A binder for this site on the energy transducer TonB has to meet two chemical demands at once. It must cover nonpolar side chains on the target's strands and helices, and it must accommodate the charged groups and exposed backbone around them, which are costly to remove from water without a new partner.

Target sequence: MRSMFFYLFFYIAIICNAQTNGNVLITTEPMPTYPGGESALYSFIEKNLEYPKSVQKQGIEGQVVVQFNIAPNGEVVNVRIKEGLESSCDSAVVRMVKMMPKWIPVNKNRLSDEFTLPVIFKLKSE

Starting minibinder, 76 residues: MKEKYQEVAIDVYNKYMKKGQIMVLNRLRRILKQIVENGLTEELYLELIEEVEKNFDPEKAEKIKEEFEKFIEELA

The structures and binding effects described here are all computed, and none is measured. At the start, binder helices 1 and 2 lie mainly against the target's strands and loops, while helices 3 and 4 meet its N-terminal helix. Each step modifies the baseline, the best design so far, and its substitutions carry forward only if they improve on it.

## Step 1: R27A and I31V

In binder helix 2, R27 grazes target M31 and I31 rests against target T28. In simulations of the complex, the variant is predicted to bind less favorably than the baseline. A27 has no lasting contact, V31 hardly reaches T28, and the binder shifts. Shortening both side chains probably removes support against this target loop.

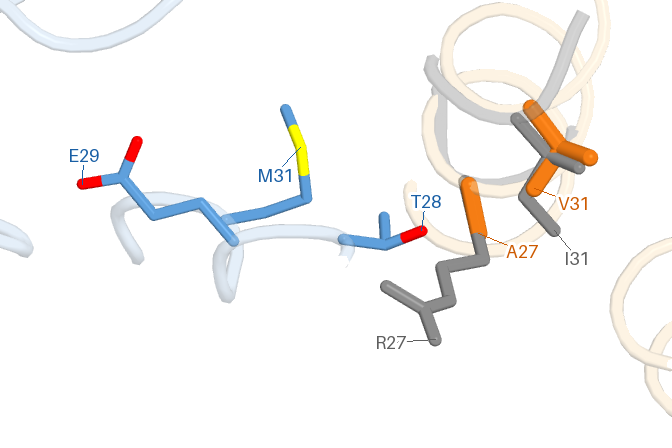
R27A and I31V near target T28, E29 and M31, with old side chains gray, new ones orange and target residues blue. Dashes in these pictures mark polar contacts in a single prediction; the text goes by what most predictions agree on, which may be fewer bonds.

## Step 2: L40A and E69K

Binder L40, in a loop, touches target F10, and E69 in helix 4 touches target F6. The pair appears inconsequential for predicted binding. Neither replacement holds a contact, which suggests that these interactions contribute little.

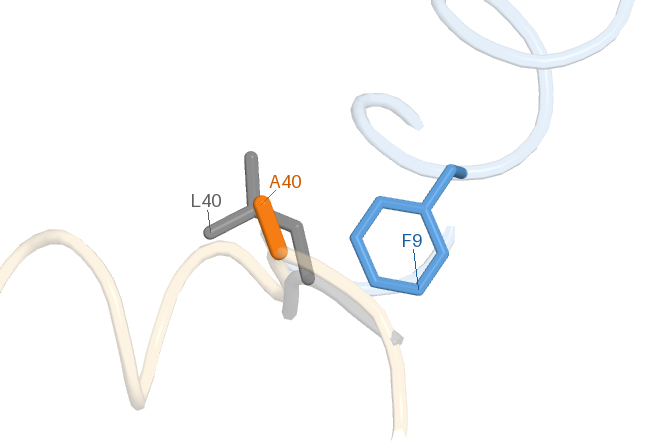
L40A near target F9, with the old binder superimposed on the new pose.

## Step 3: E3D and Y13R

Near the binder's N-terminus, E3 forms a salt bridge with target K82, while Y13 in helix 1 lies against target P118. The predicted verdict is an impaired binder. Both contacts survive, but R13 also hydrogen bonds to target Q63, which binder N14 releases. Competition for Q63, or the loss of an aromatic face against proline, may be responsible.

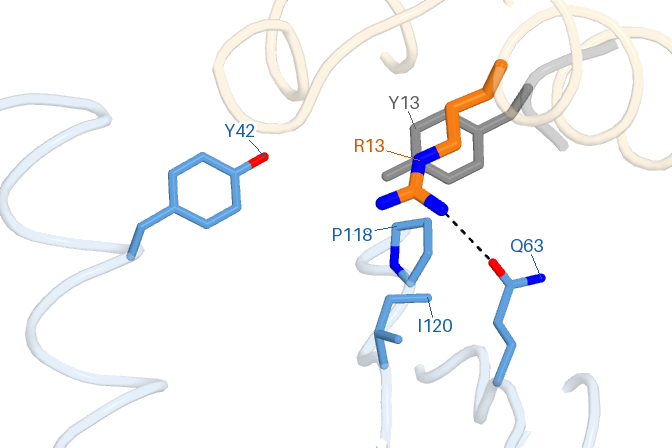
Y13R among target Y42, Q63, P118 and I120.

## Step 4: I10H and I72W

I10 in helix 1 contacts target V65 and E83; I72 in helix 4 has no steady partner. The variant is predicted to bind less favorably than the baseline. W72 reaches target F6, and H10 keeps V65 and hydrogen bonds to target Q63. However, binder Q6 loses target Q67 and K82, so the polar ring may unsettle helix 1.

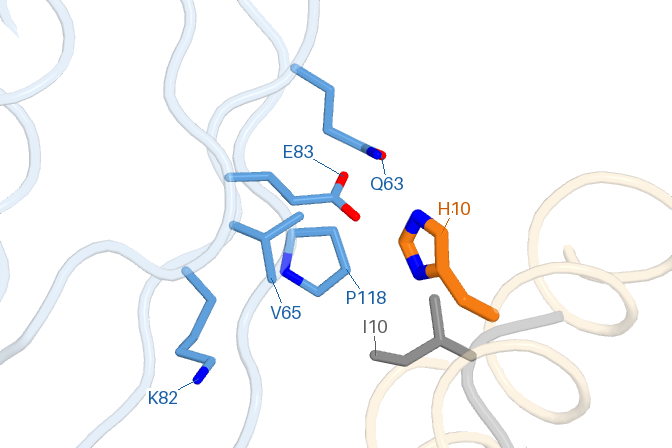
I10H near target Q63, V65 and E83.

## Step 5: Q6R, K19I, N26P and K33H

Q6 in helix 1 hydrogen bonds to target Q67 and E114, and loop residue K19 touches target Y42. In helix 2, N26 bonds to the backbone of target T116 and K33 pairs with target D113. The set appears severely detrimental to predicted binding, and no reliable pose emerges. Proline is a plausible cause, since it disrupts helices and cannot donate a hydrogen bond, but its effect is not isolated.

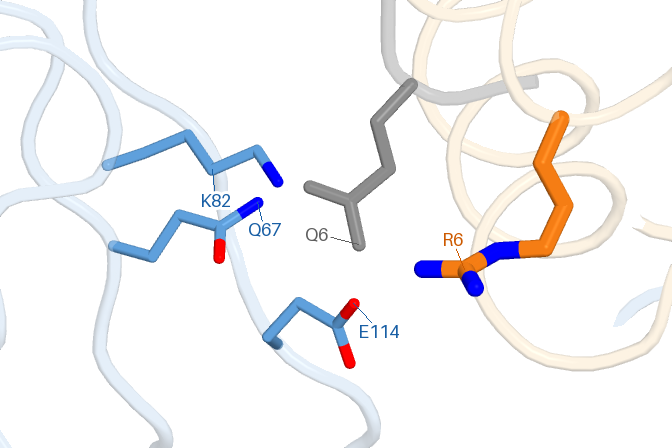
Q6R superimposed on the earlier pose, near target Q67, K82 and E114.

## Step 6: E7D and R30K

E7 in helix 1 has no steady contact, whereas R30 in helix 2 hydrogen bonds to the target backbone at P30, D113 and E114. The predicted verdict is an improved binder, which becomes the baseline. D7 forms a salt bridge with target K82, despite the nearby negative charge of target E83. K30 trades the backbone bonds for a salt bridge with D113. Either new charge pair could explain the gain.

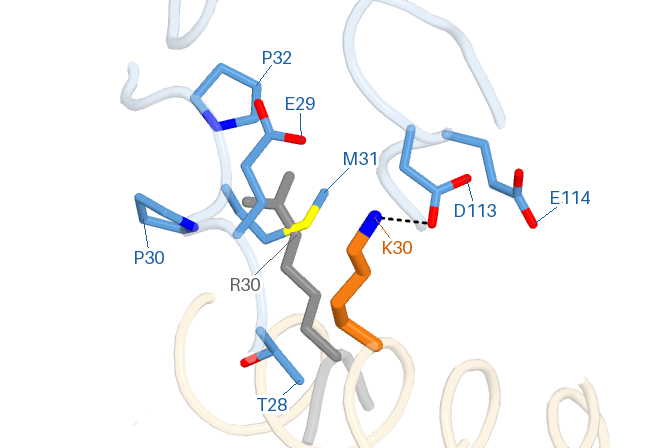
R30K near target P30, M31, D113 and E114.

## Step 7: Q21P and F68L

The backbone of binder loop residue Q21 hydrogen bonds to target E38; F68 in helix 4 has no regular target partner. In simulations, the variant is predicted to bind less favorably than the baseline. P21 only brushes target E38 and Y42, and L68 gains no contact. Proline's lack of a backbone NH probably costs the bond, although L68 could also alter the binder's own packing.

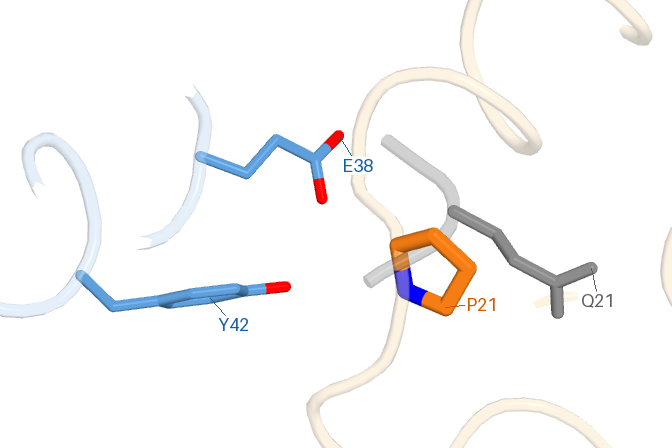
Q21P beside target E38 and Y42.

## Step 8: I10L, E62Y, E69L and I72N

Binder I10 now touches target V65, K82 and T116. In helix 4, E62 grazes target R2, E69 forms a salt bridge with it, and both E69 and I72 contact target F6. The combination appears detrimental to modelled binding. L10 retains only V65, and all three helix 4 replacements disengage. The penalty may reflect these accumulated losses.

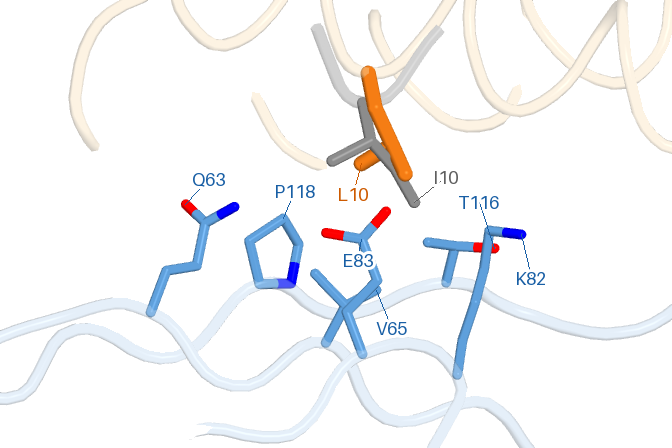
I10L near target V65, K82 and T116.

## Step 9: Q6M, N14I, K19R and L25I

Binder Q6 hydrogen bonds to target Q67 and E114, N14 to target Q63, and K19 to target Y42. L25 in helix 2 rests on target P118. The predicted verdict is a greatly impaired binder, with no dependable placement. Methionine and isoleucine cannot reproduce the amide hydrogen bonds of helix 1, which may explain part of the loss.

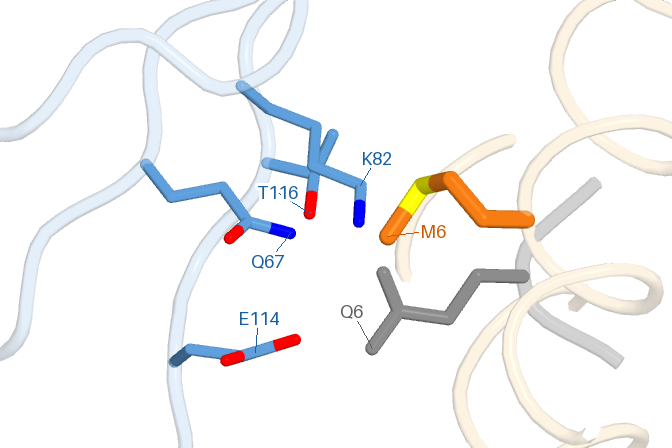
Q6M near target Q67, K82 and E114.

## Step 10: E47R and E69D

E47 in helix 3 hydrogen bonds to both the backbone and side chains of target T27 and T28; binder E69 contacts target R2 and F6. From the simulated complex, the variant is expected to bind less favorably than the baseline. R47 still touches T28 but bonds only to T27, and D69 disengages. Because other steps tolerate losing the contacts of E69, the likelier cause is removal of the carboxylate at 47.

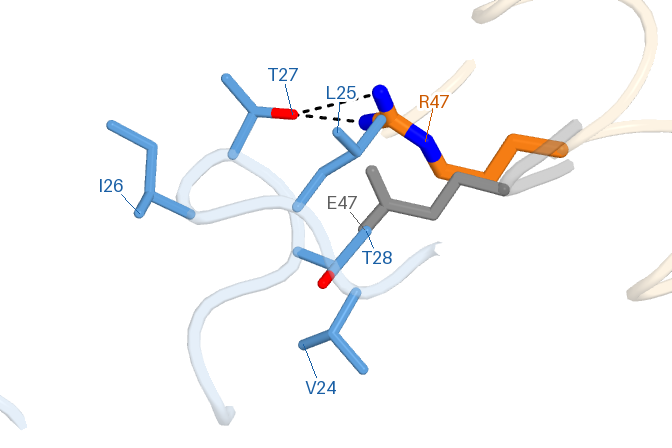
E47R beside target I26, T27 and T28.

## Step 11: L46G and E66D

L46 in helix 3 touches target A13, and E66 in helix 4 skims target M1 and R2. The substitutions appear inconsequential for computed binding. Neither new residue keeps a partner, so these contacts are probably peripheral.

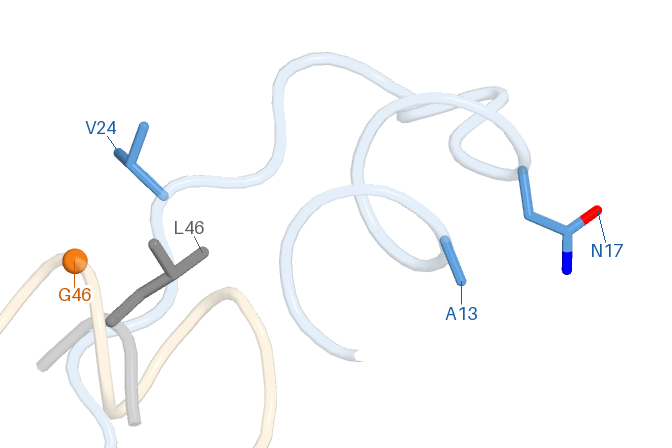
L46G near target A13, N17 and V24.

## Step 12: K19D and E69I

Binder K19 lies against target Y42 and hydrogen bonds to it, while binder E69 meets target R2 and F6. The predicted verdict is an equivalent binder. D19 scarcely reaches Y42 and I69 has no steady contact, suggesting that neither original side chain is essential.

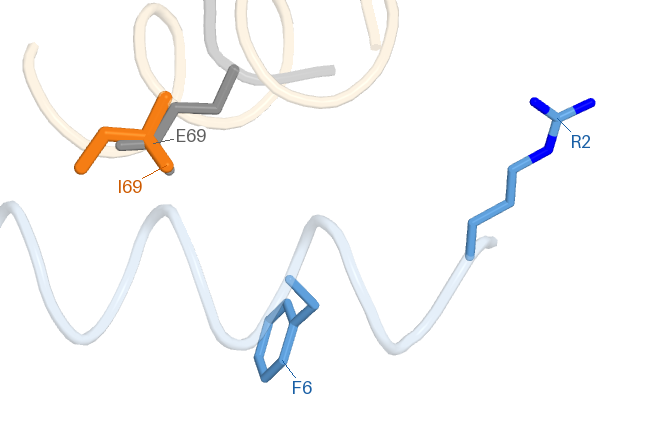
E69I near target R2 and F6.

## Step 13: E66Y and E69V

In helix 4, E66 lightly touches target M1 and R2, and E69 pairs with that arginine. In simulations, the variant is predicted to bind about as favorably as the baseline. Y66 finds no partner, while V69 meets target Y7. The salt bridge again seems dispensable.

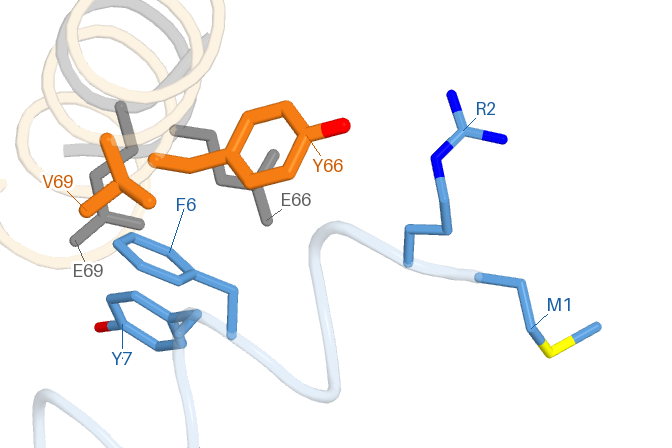
E69V and E66Y near target M1, R2, F6 and Y7.

## Step 14: I10L, K18D, R29M and E73K

Binder I10 contacts target V65, K82 and T116, while loop residue K18 has no partner. R29 in helix 2 pairs with target E114 and bonds to target T116; E73 in helix 4 touches target S3 and F6. The set appears beneficial to predicted binding and becomes the baseline.

L10 keeps V65 and K82, M29 lies against T116, and D18 and K73 have no steady contacts. The binder backbone at Q21 and I22 gains hydrogen bonds to target Y42. Methionine may cover T116 at a lower desolvation cost than arginine, but no single substitution can be credited. I10L, notably, also belongs to the unfavorable set in step 8.

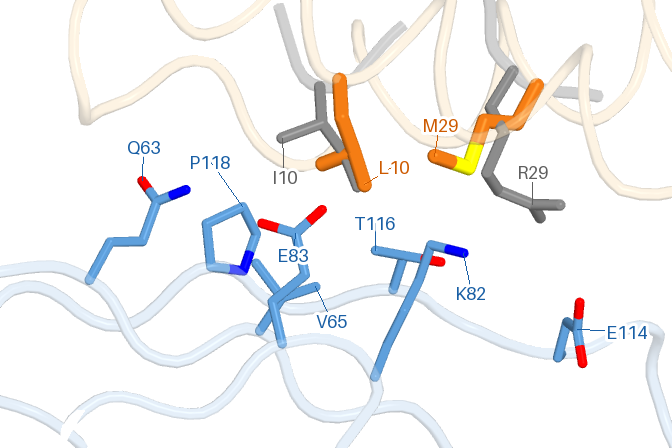
I10L and R29M near target V65, K82, E114 and T116.

## Step 15: A9M and E50D

A9 in helix 1 makes no lasting target contact, and E50 in helix 3 touches target V24. The predicted verdict is an improved binder, and both substitutions carry forward. M9 still has no partner and D50 still touches V24, so the contacts do not explain the gain.

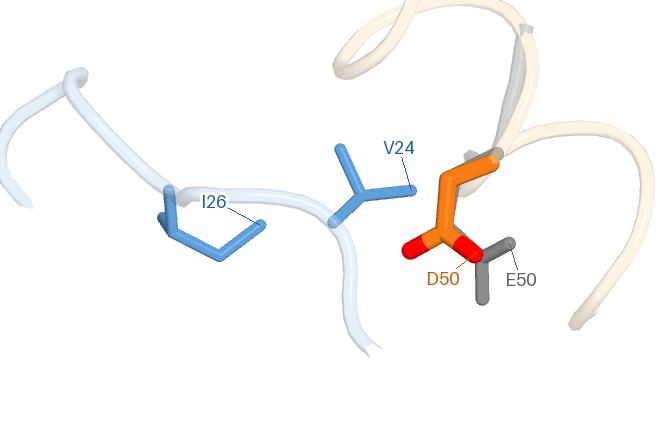
E50D beside target V24 and I26.

## Step 16: M23I and E69K

M23 in helix 2 contacts target E38 and F115; binder E69 has no steady partner in this baseline. The modelled variant binds about as favorably as the baseline. I23 loses F115 but retains a backbone hydrogen bond to E38, and K69 meets target I15. That backbone bond may matter more than the exact side chain at 23.

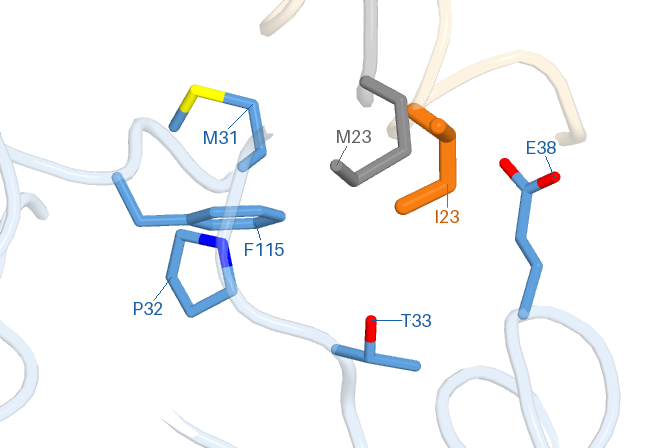
M23I near target M31, E38 and F115.

## Step 17: E3D and K30R

Binder E3 now sits near the like charge of target E114, and binder K30 forms a salt bridge with target D113. The pair appears inconsequential for predicted binding. D3 grazes target K82, while R30 bonds to the backbone of D113 and E114. Either basic residue seems workable at 30, although the two substitutions could offset each other.

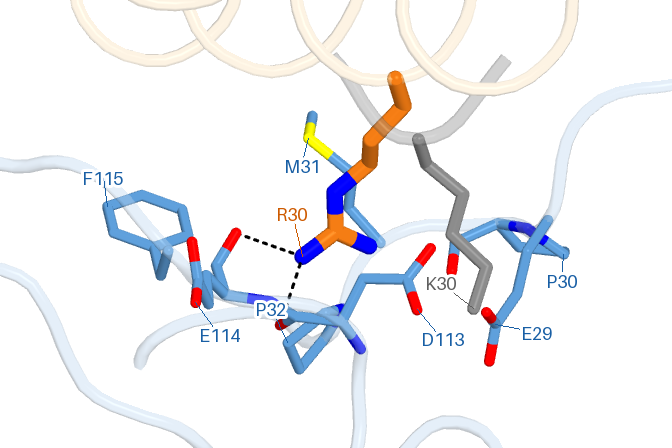
K30R near target E29, M31, D113 and E114.

## Step 18: I22N, Y45M, L46Y and E53L

I22 in helix 2 nestles among target Y42, F115 and L117. In helix 3, Y45 touches target I14, L46 grazes target V24, and E53 has no partner. The predicted verdict is a severely impaired binder, and its position is uncertain. Placing a polar amide in a hydrophobic cluster is the likeliest cause, though the helix 3 substitutions may contribute.

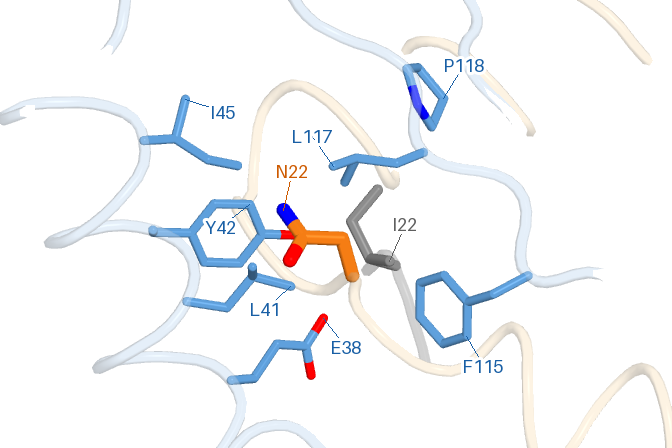
I22N superimposed on the earlier pose, among target Y42, F115 and L117.

## Step 19: Q6F, Y13H, K30R and I49N

Binder Q6 hydrogen bonds to target Q67, K82 and E114, Y13 covers target P118, and K30 pairs with target D113. I49 in helix 3 has no steady target contact. In simulations, the variant is predicted to bind less favorably than the baseline. H13 and R30 stay against P118 and D113, and N49 gains nothing. Binder F6 lies on target V65, K82 and E83 without hydrogen bonds, while binder D7 and N14 lose their bonds to target K82 and Q63. The added packing probably cannot repay this disrupted polar network.

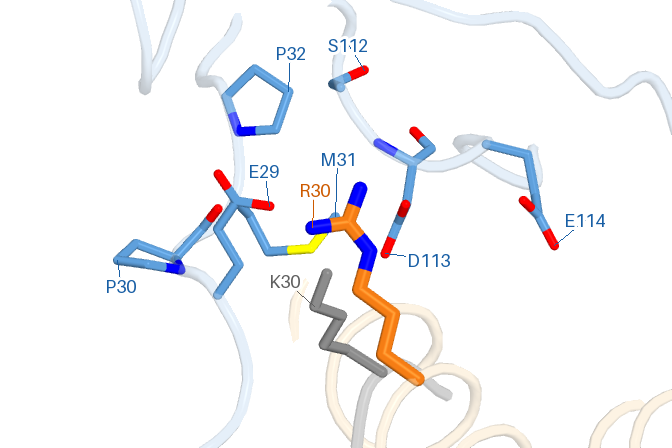
K30R beside target M31, D113 and E114.

## The resulting design

The best design comes from step 15 and is predicted to bind far better than the start. It carries E7D, A9M, I10L, K18D, R29M, R30K, E50D and E73K.

Final sequence: MKEKYQDVMLDVYNKYMDKGQIMVLNRLMKILKQIVENGLTEELYLELIDEVEKNFDPEKAEKIKEEFEKFIKELA

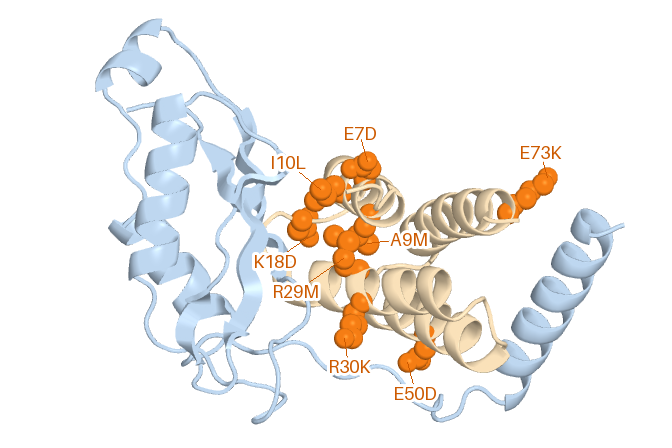
The final complex, with the target pale blue, the binder pale orange and side chains that differ from the start as orange spheres.

The predictions favor a hydrophobic center with matched polar groups around it, although every step combines substitutions and individual roles remain inferences. At the center, binder I22 fits among target Y42, F115 and L117. Binder Y13 and L25 cover target P118, an aliphatic residue at 10 meets target V65, and binder M29 lies on target T116.

Around this center, the models favor amides at binder 6 and 14 for target Q67 and Q63, an aspartate at 7 for target K82, and basic residues at 30 and 33 for target D113. Glutamate at 47 suits target T27 and T28, and the binder backbone at 21 to 23 bonds to target E38 and Y42.

Binder positions 40, 66 and 69, which face the target's N-terminal region, appear tolerant. The changes to avoid are those that accompany weaker predicted binding at the main interface: proline at 21 or 26, polar residues at 10 or 22, nonpolar residues at 6 or 14, arginine at 13 or 47, and shortening 27 and 31 together.